Researcher: The target is a DUF4262 domain-containing protein from Streptomycetaceae, and the binder is a 66-residue minibinder.

Target sequence: MANVREHGWHVVGVGGGNIPDWSFTVGLWHSYRIPEVAMFGLELQGLMHWVNAGATELRDGAATEPGTLLSGVVEGYQVQVQPVDVSWHRPLLGTAVGFYRQAPVPVVQLVWPDRDHRWPSDEQASPGCRAQPSLWLPVDEHPTGIWTEEAAEP

Starting design: GMTRSEIEEGAAEVARALLRFGWDAETADGSPASVEARERLKRALQERMEELMRKAGWNFEVIRRR

Modelled complex:
Amino acid sequence: MANVREHGWHVVGVGGGNIPDWSFTVGLWHSYRIPEVAMFGLELQGLMHWVNAGATELRDGAATEPGTLLSGVVEGYQVQVQPVDVSWHRPLLGTAVGFYRQAPVPVVQLVWPDRDHRWPSDEQASPGCRAQPSLWLPVDEHPTGIWTEEAAEP
Amino acid sequence: GMTRSEIEEGAAEVARALLRFGWDAETADGSPASVEARERLKRALQERMEELMRKAGWNFEVIRRR
Repeated sequence: MANVREHGWHVVGVGGGNIPDWSFTVGLWHSYRIPEVAMFGLELQGLMHWVNAGATELRDGAATEPGTLLSGVVEGYQVQVQPVDVSWHRPLLGTAVGFYRQAPVPVVQLVWPDRDHRWPSDEQASPGCRAQPSLWLPVDEHPTGIWTEEAAEP
Repeated sequence: GMTRSEIEEGAAEVARALLRFGWDAETADGSPASVEARERLKRALQERMEELMRKAGWNFEVIRRR
């Protein structure tokens, strides 16, 4: 919390267990009134780097509407901005929830394509790409699997 | 030490290597020696990225789940 006041935002990486890693920011809404940024399912230290790059893009004025494509995050690729439904905040973004303590704050997911630039909605996309969660869906509307199991645990 | 530009360039290079890592793992020989070598490379890239982030002054934390 003190680091957000001094540095603008903080980056959290979540690893371990039998679930893909993820990373998210804490403090972007506080400092700049832009959404927090989250990213899932790549190597953790890469995710932390790319989430930080996404935060910088948003701070510098990049749009955050659903479907927005950002070219400044992953070199050689676009990432897609999608909203994160509030139902995922507590199960996946606990540090941000603890920091804000009040009404939900905006959060966006950066969705990455596979090596051949296919999106998770493409049945031909790589298994890793397709395994990203669809956090724009409420938890109770998301396909049952590892992400909804994570969300169901206290 | 490293300049800001050098840190940023180094981080971008490590990030690209981490992205590529999955491609090479999918096509790699599954021998014990190959698996061990790949794990060592992955850990070195992870440690290097964290070092570069610290040199850049970024605040971060890593939470390890059981």

How does the binder sit?

Modeller: Its first helix rests A15 and L19 against target W50 and pairs R16 with target E75. Its second helix covers target Q45, M48 and H49, and its strand makes backbone hydrogen bonds along target V11 to G17. All structures and binding effects here come from computation, not measurement. Each variant is compared with the template, the best design so far.

Researcher: What does N59H do in the binder's strand?

Modeller: It is predicted to leave binding about the same. Asparagine only grazes target N3 and H10. Histidine adds a backbone hydrogen bond with N3, to no evident benefit.

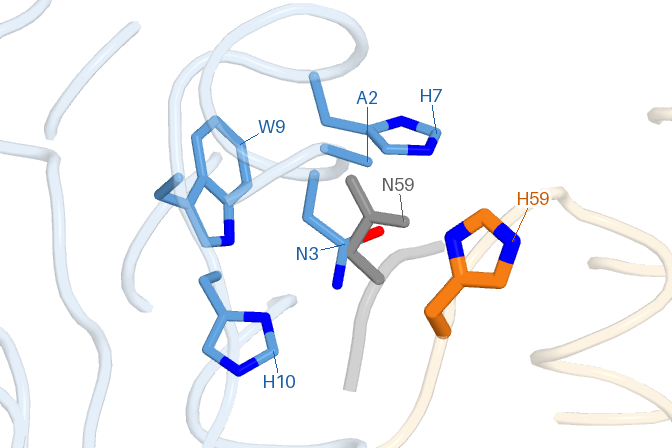
Binder N59H near target N3 and H10, with the old side chain gray, the new one orange and target residues blue. Only one of the repeated predictions is pictured each time, with dashes for its possible hydrogen bonds; the text follows the consensus of the predictions, so the two can differ.

Researcher: And M49Q, in the second helix?

Modeller: That scores level with the template. Methionine lies against target Q45 and H49, while the more polar glutamine keeps only Q45, so that H49 contact seems dispensable.

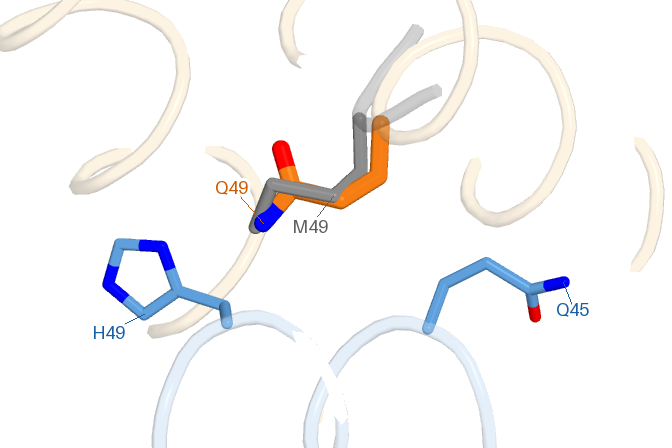
Binder M49Q beside target Q45 and H49.

Researcher: What about E61D with R66I?

Modeller: The pair is predicted to be harmless, without a gain. In the strand, the shorter aspartate retains the hydrogen bond to target H10 and the backbone pairing with V11 and G13. At the binder's tip, either residue 66 just brushes target G17.

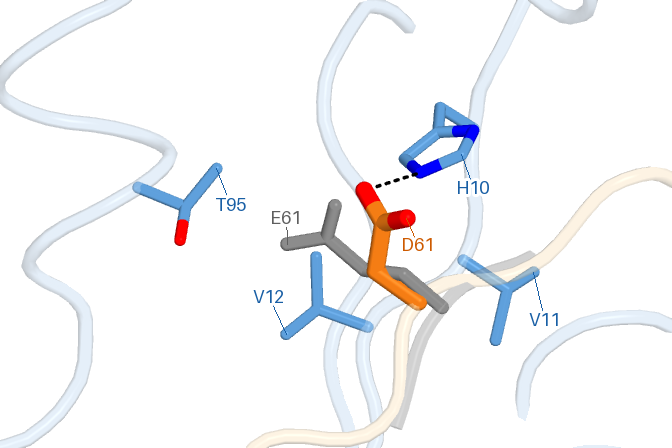
Binder E61D near target H10, V11 and V12.

Researcher: How does R16N fare in the first helix?

Modeller: Expected affinity hardly moves. The salt bridge to target E75 becomes a hydrogen bond, suggesting that a positive charge is optional here.

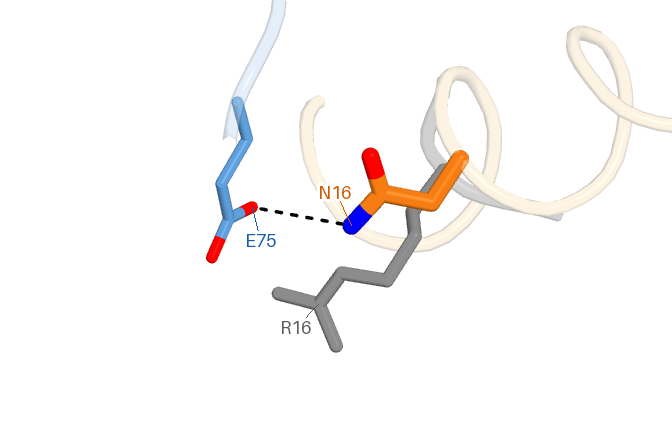
Binder R16N with target E75.

Researcher: And L19F, a turn along?

Modeller: It scores about the same as the template. The ring keeps leucine's contacts with target L42, W50 and Y77 and also reaches V74 and W112, but covering more hydrophobic surface brings no predicted advantage.

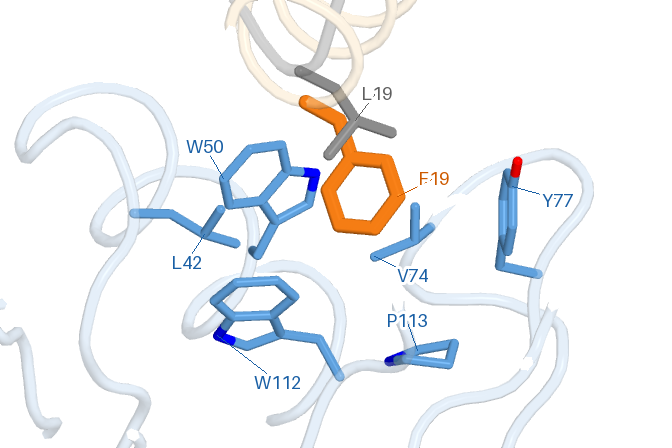
Binder L19F among target L42, W50, V74, Y77 and W112.

Researcher: What happens with E61T?

Modeller: Predicted binding is essentially unchanged. Threonine, though uncharged, still hydrogen-bonds to target H10, and the backbone pairing holds.

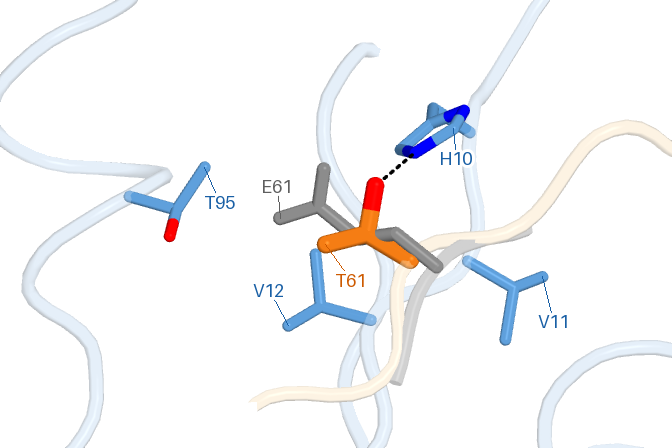
Binder E61T near target H10, V11 and V12.

Researcher: And E61V?

Modeller: This mutation is predicted to improve binding, and the variant becomes the template. Valine gives up the hydrogen bond to target H10 but keeps the pairing with V11 and G13. Branched side chains suit strands, yet threonine is branched too. Binder F21 now meets target E43, but it also does so in several neutral variants. The contacts leave this gain unexplained.

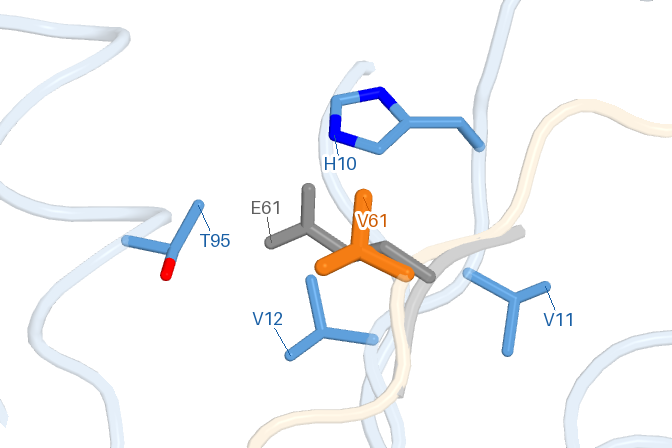
Binder E61V near target H10, V12 and T95.

Researcher: What does A15N do in the first helix?

Modeller: It is expected to reduce affinity sharply. Alanine's methyl group sits against target H49 and W50. Asparagine touches both and even adds a hydrogen bond to H49, but a larger, polar group probably fits poorly so close to those rings.

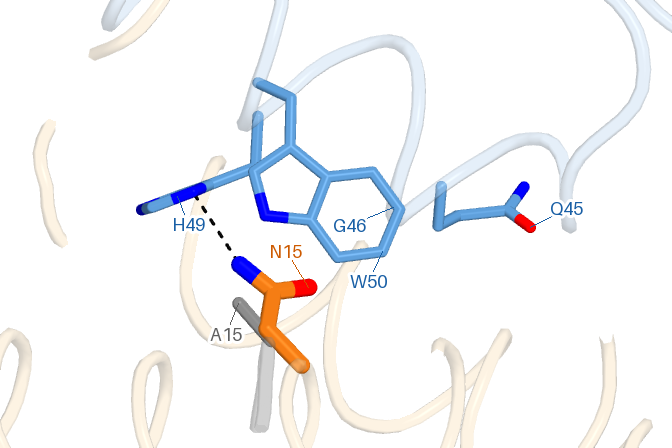
Binder A15N against target H49 and W50.

Researcher: How about A15L together with R65E?

Modeller: That variant scores far below the template. Leucine still contacts target H49 and W50 but may crowd them. In the strand, glutamate loses arginine's salt bridge to target E150, its contact with V14 and the backbone bond to G17. Either mutation, or both, could be responsible.

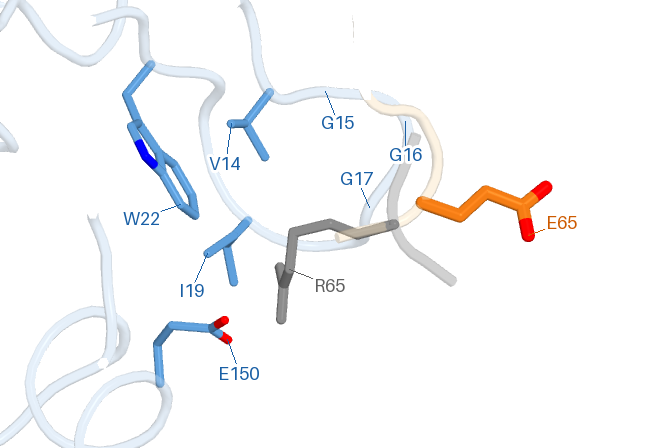
Binder R65E near target V14, G15, G17 and E150.

Researcher: And V62I, in the strand?

Modeller: It is predicted to be neutral. Both side chains lean on target M48, and the extra carbon appears to add little.

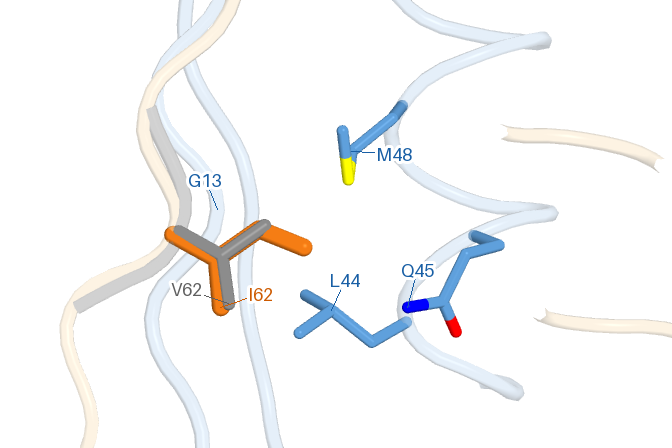
Binder V62I beside target M48.

Researcher: What about N59L?

Modeller: The variant scores on a par with the template. In this background, either residue bonds to target V11 through the backbone, which needs no polar side chain.

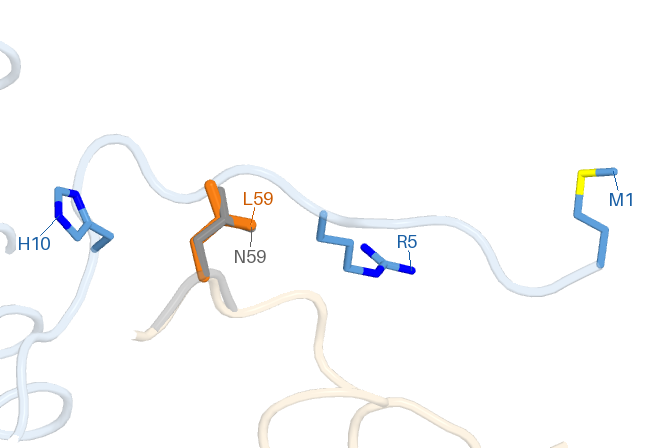
Binder N59L near target M1, R5 and H10.

Researcher: How does W23F fare in the first helix?

Modeller: It is expected to enhance affinity, and it joins E61V in the template. Tryptophan contacts target Y77 and R115. Phenylalanine keeps those, reaches W112 and D114, and gains a backbone hydrogen bond with R115. The smaller ring may let the helix settle better, since binder L19 now touches target V74 and binder E26 reaches target P127 and G128.

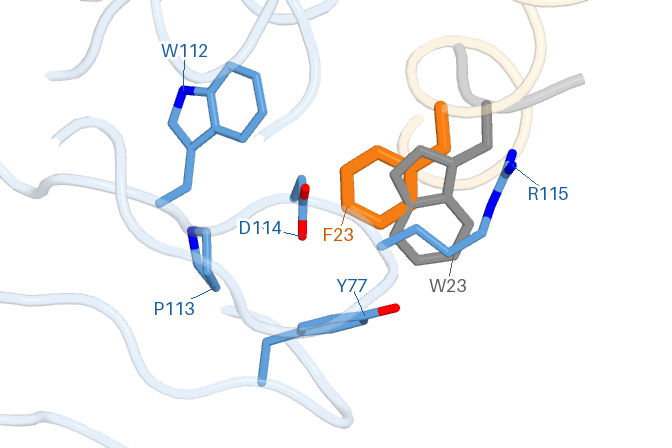
Binder W23F among target Y77, W112, D114 and R115.

Researcher: And A15G with D24L, in the same helix?

Modeller: Together they are predicted to impair binding. Glycine lacks the methyl that rests on target H49 and W50, and it tends to destabilize helices. Leucine trades aspartate's salt bridge with target R115 for simple packing, while binder E26 loses its hold on target P127 and G128. The effects of the two mutations cannot be separated.

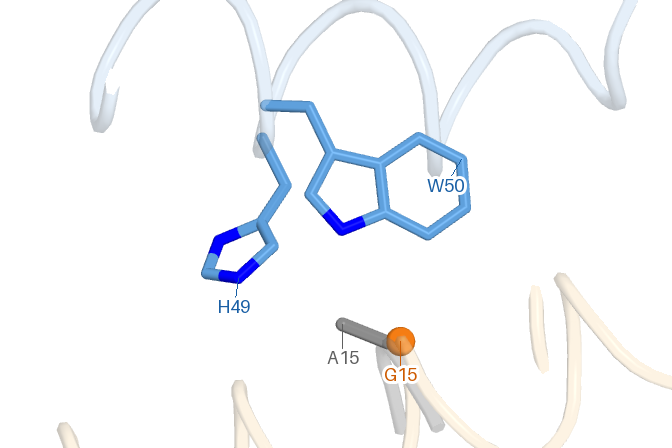
Binder A15G beside target H49 and W50.

Researcher: What about N59S with V61E?

Modeller: The pair is predicted to be helpful, and both enter the template. Serine keeps the backbone pairing with target V11, nestles against N3 and H10, and hydrogen-bonds to H10. The restored glutamate also bonds to target H10 and lies against it and V12. Since valine scores above glutamate in the earlier background, the preference at binder position 61 may depend on its surroundings. Neither mutation is isolated on this template, so the credit goes to the pair.

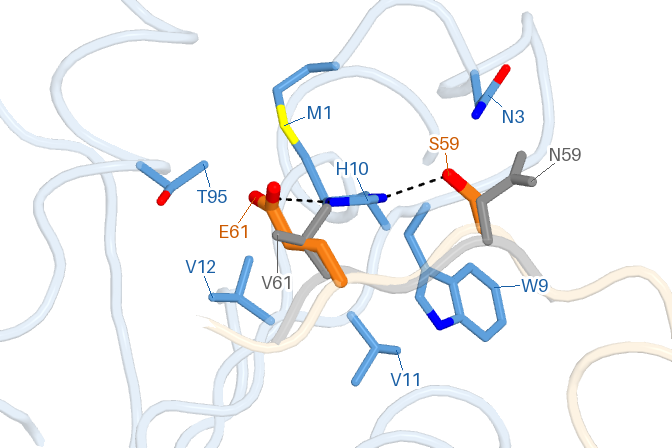
Binder V61E and N59S near target N3, H10, V11 and V12.

Researcher: What do A12E and F23D do in the first helix?

Modeller: They are predicted to be harmful together. Alanine scarcely reaches target H49, whereas glutamate hydrogen-bonds to H49, W50 and the E75 backbone, but sits near E75's like charge. Aspartate abandons the ring's contacts with target Y77, W112, D114 and R115, and binder D24 loses its salt bridge. Lost packing, repulsion or both plausibly outweigh the new bonds.

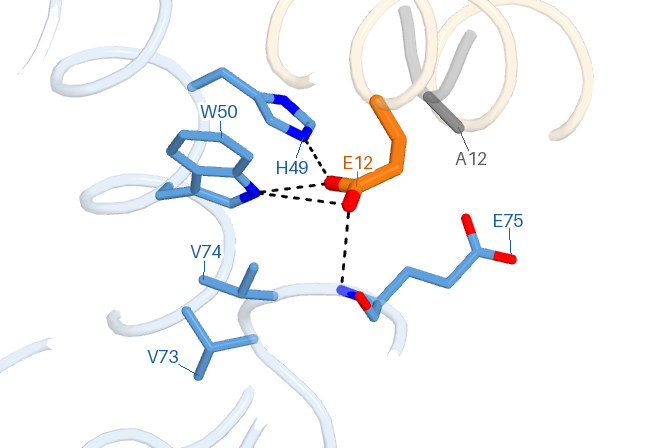
Binder A12E near target H49, W50 and E75.

Researcher: And M53I, in the second helix?

Modeller: Little change in affinity is expected. The shorter isoleucine nearly loses methionine's contact with target M48, perhaps tolerably because binder W58, F60 and V62 also cover that residue.

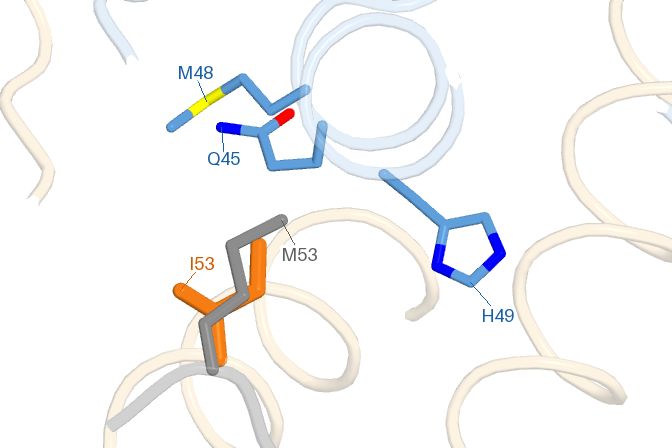
Binder M53I near target Q45, M48 and H49.

Researcher: How about W58M with V62I?

Modeller: This variant scores level with the template, which stays as it is. In the loop before the strand, methionine keeps tryptophan's contacts with target V11, M48 and N52 but not H49, and isoleucine still meets target M48. Some bonds from binder S59 and E61 to target H10 disappear without apparent cost.

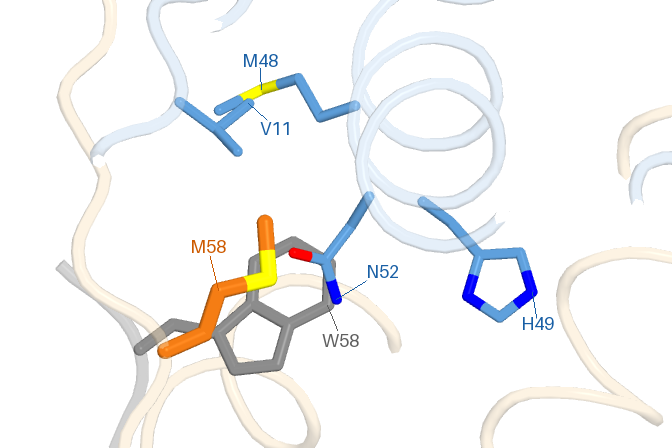
Binder W58M among target V11, M48, H49 and N52.

Researcher: Which design is best overall?

Modeller: The one carrying W23F and N59S, with position 61 back at glutamate. It scores far above the start, and its interface is predicted with confidence.

Final design: GMTRSEIEEGAAEVARALLRFGFDAETADGSPASVEARERLKRALQERMEELMRKAGWSFEVIRRR

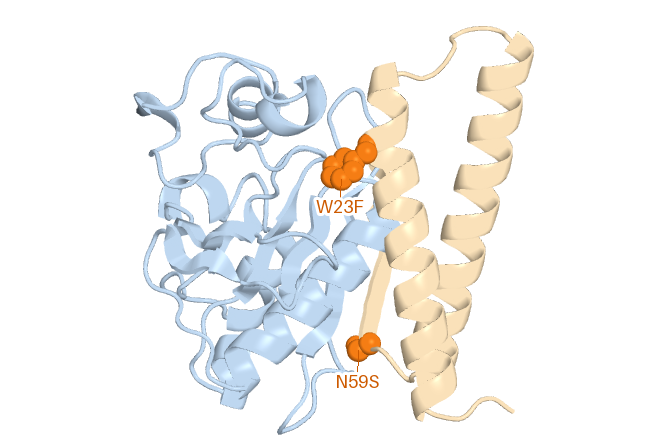
The whole final complex, with the target pale blue, the binder pale orange and side chains that differ from the start as orange spheres.

Researcher: So what does this target want from a binder?

Modeller: In the first helix, the predictions favor a small alanine at 15 against target H49 and W50, a hydrophobic residue at 19, and phenylalanine over tryptophan at 23, among target Y77, W112 and R115. Binder D24 and R65 complement target R115 and E150, though neither salt bridge is tested alone.

They also favor a strand paired along target V11 to G17, with binder S59 and E61 together beside target H10, and nonpolar side chains around target M48. Binder positions 16, 49, 53, 58 and 62 tolerate the substitutions tried.

The clearest thing to avoid is asparagine at binder position 15. Paired mutations also caution against leucine or glycine there, leucine at 24, and acidic residues at 12, 23 or 65. Overall, the predictions seem to favor side chains that fit the available space over ones that merely add contacts.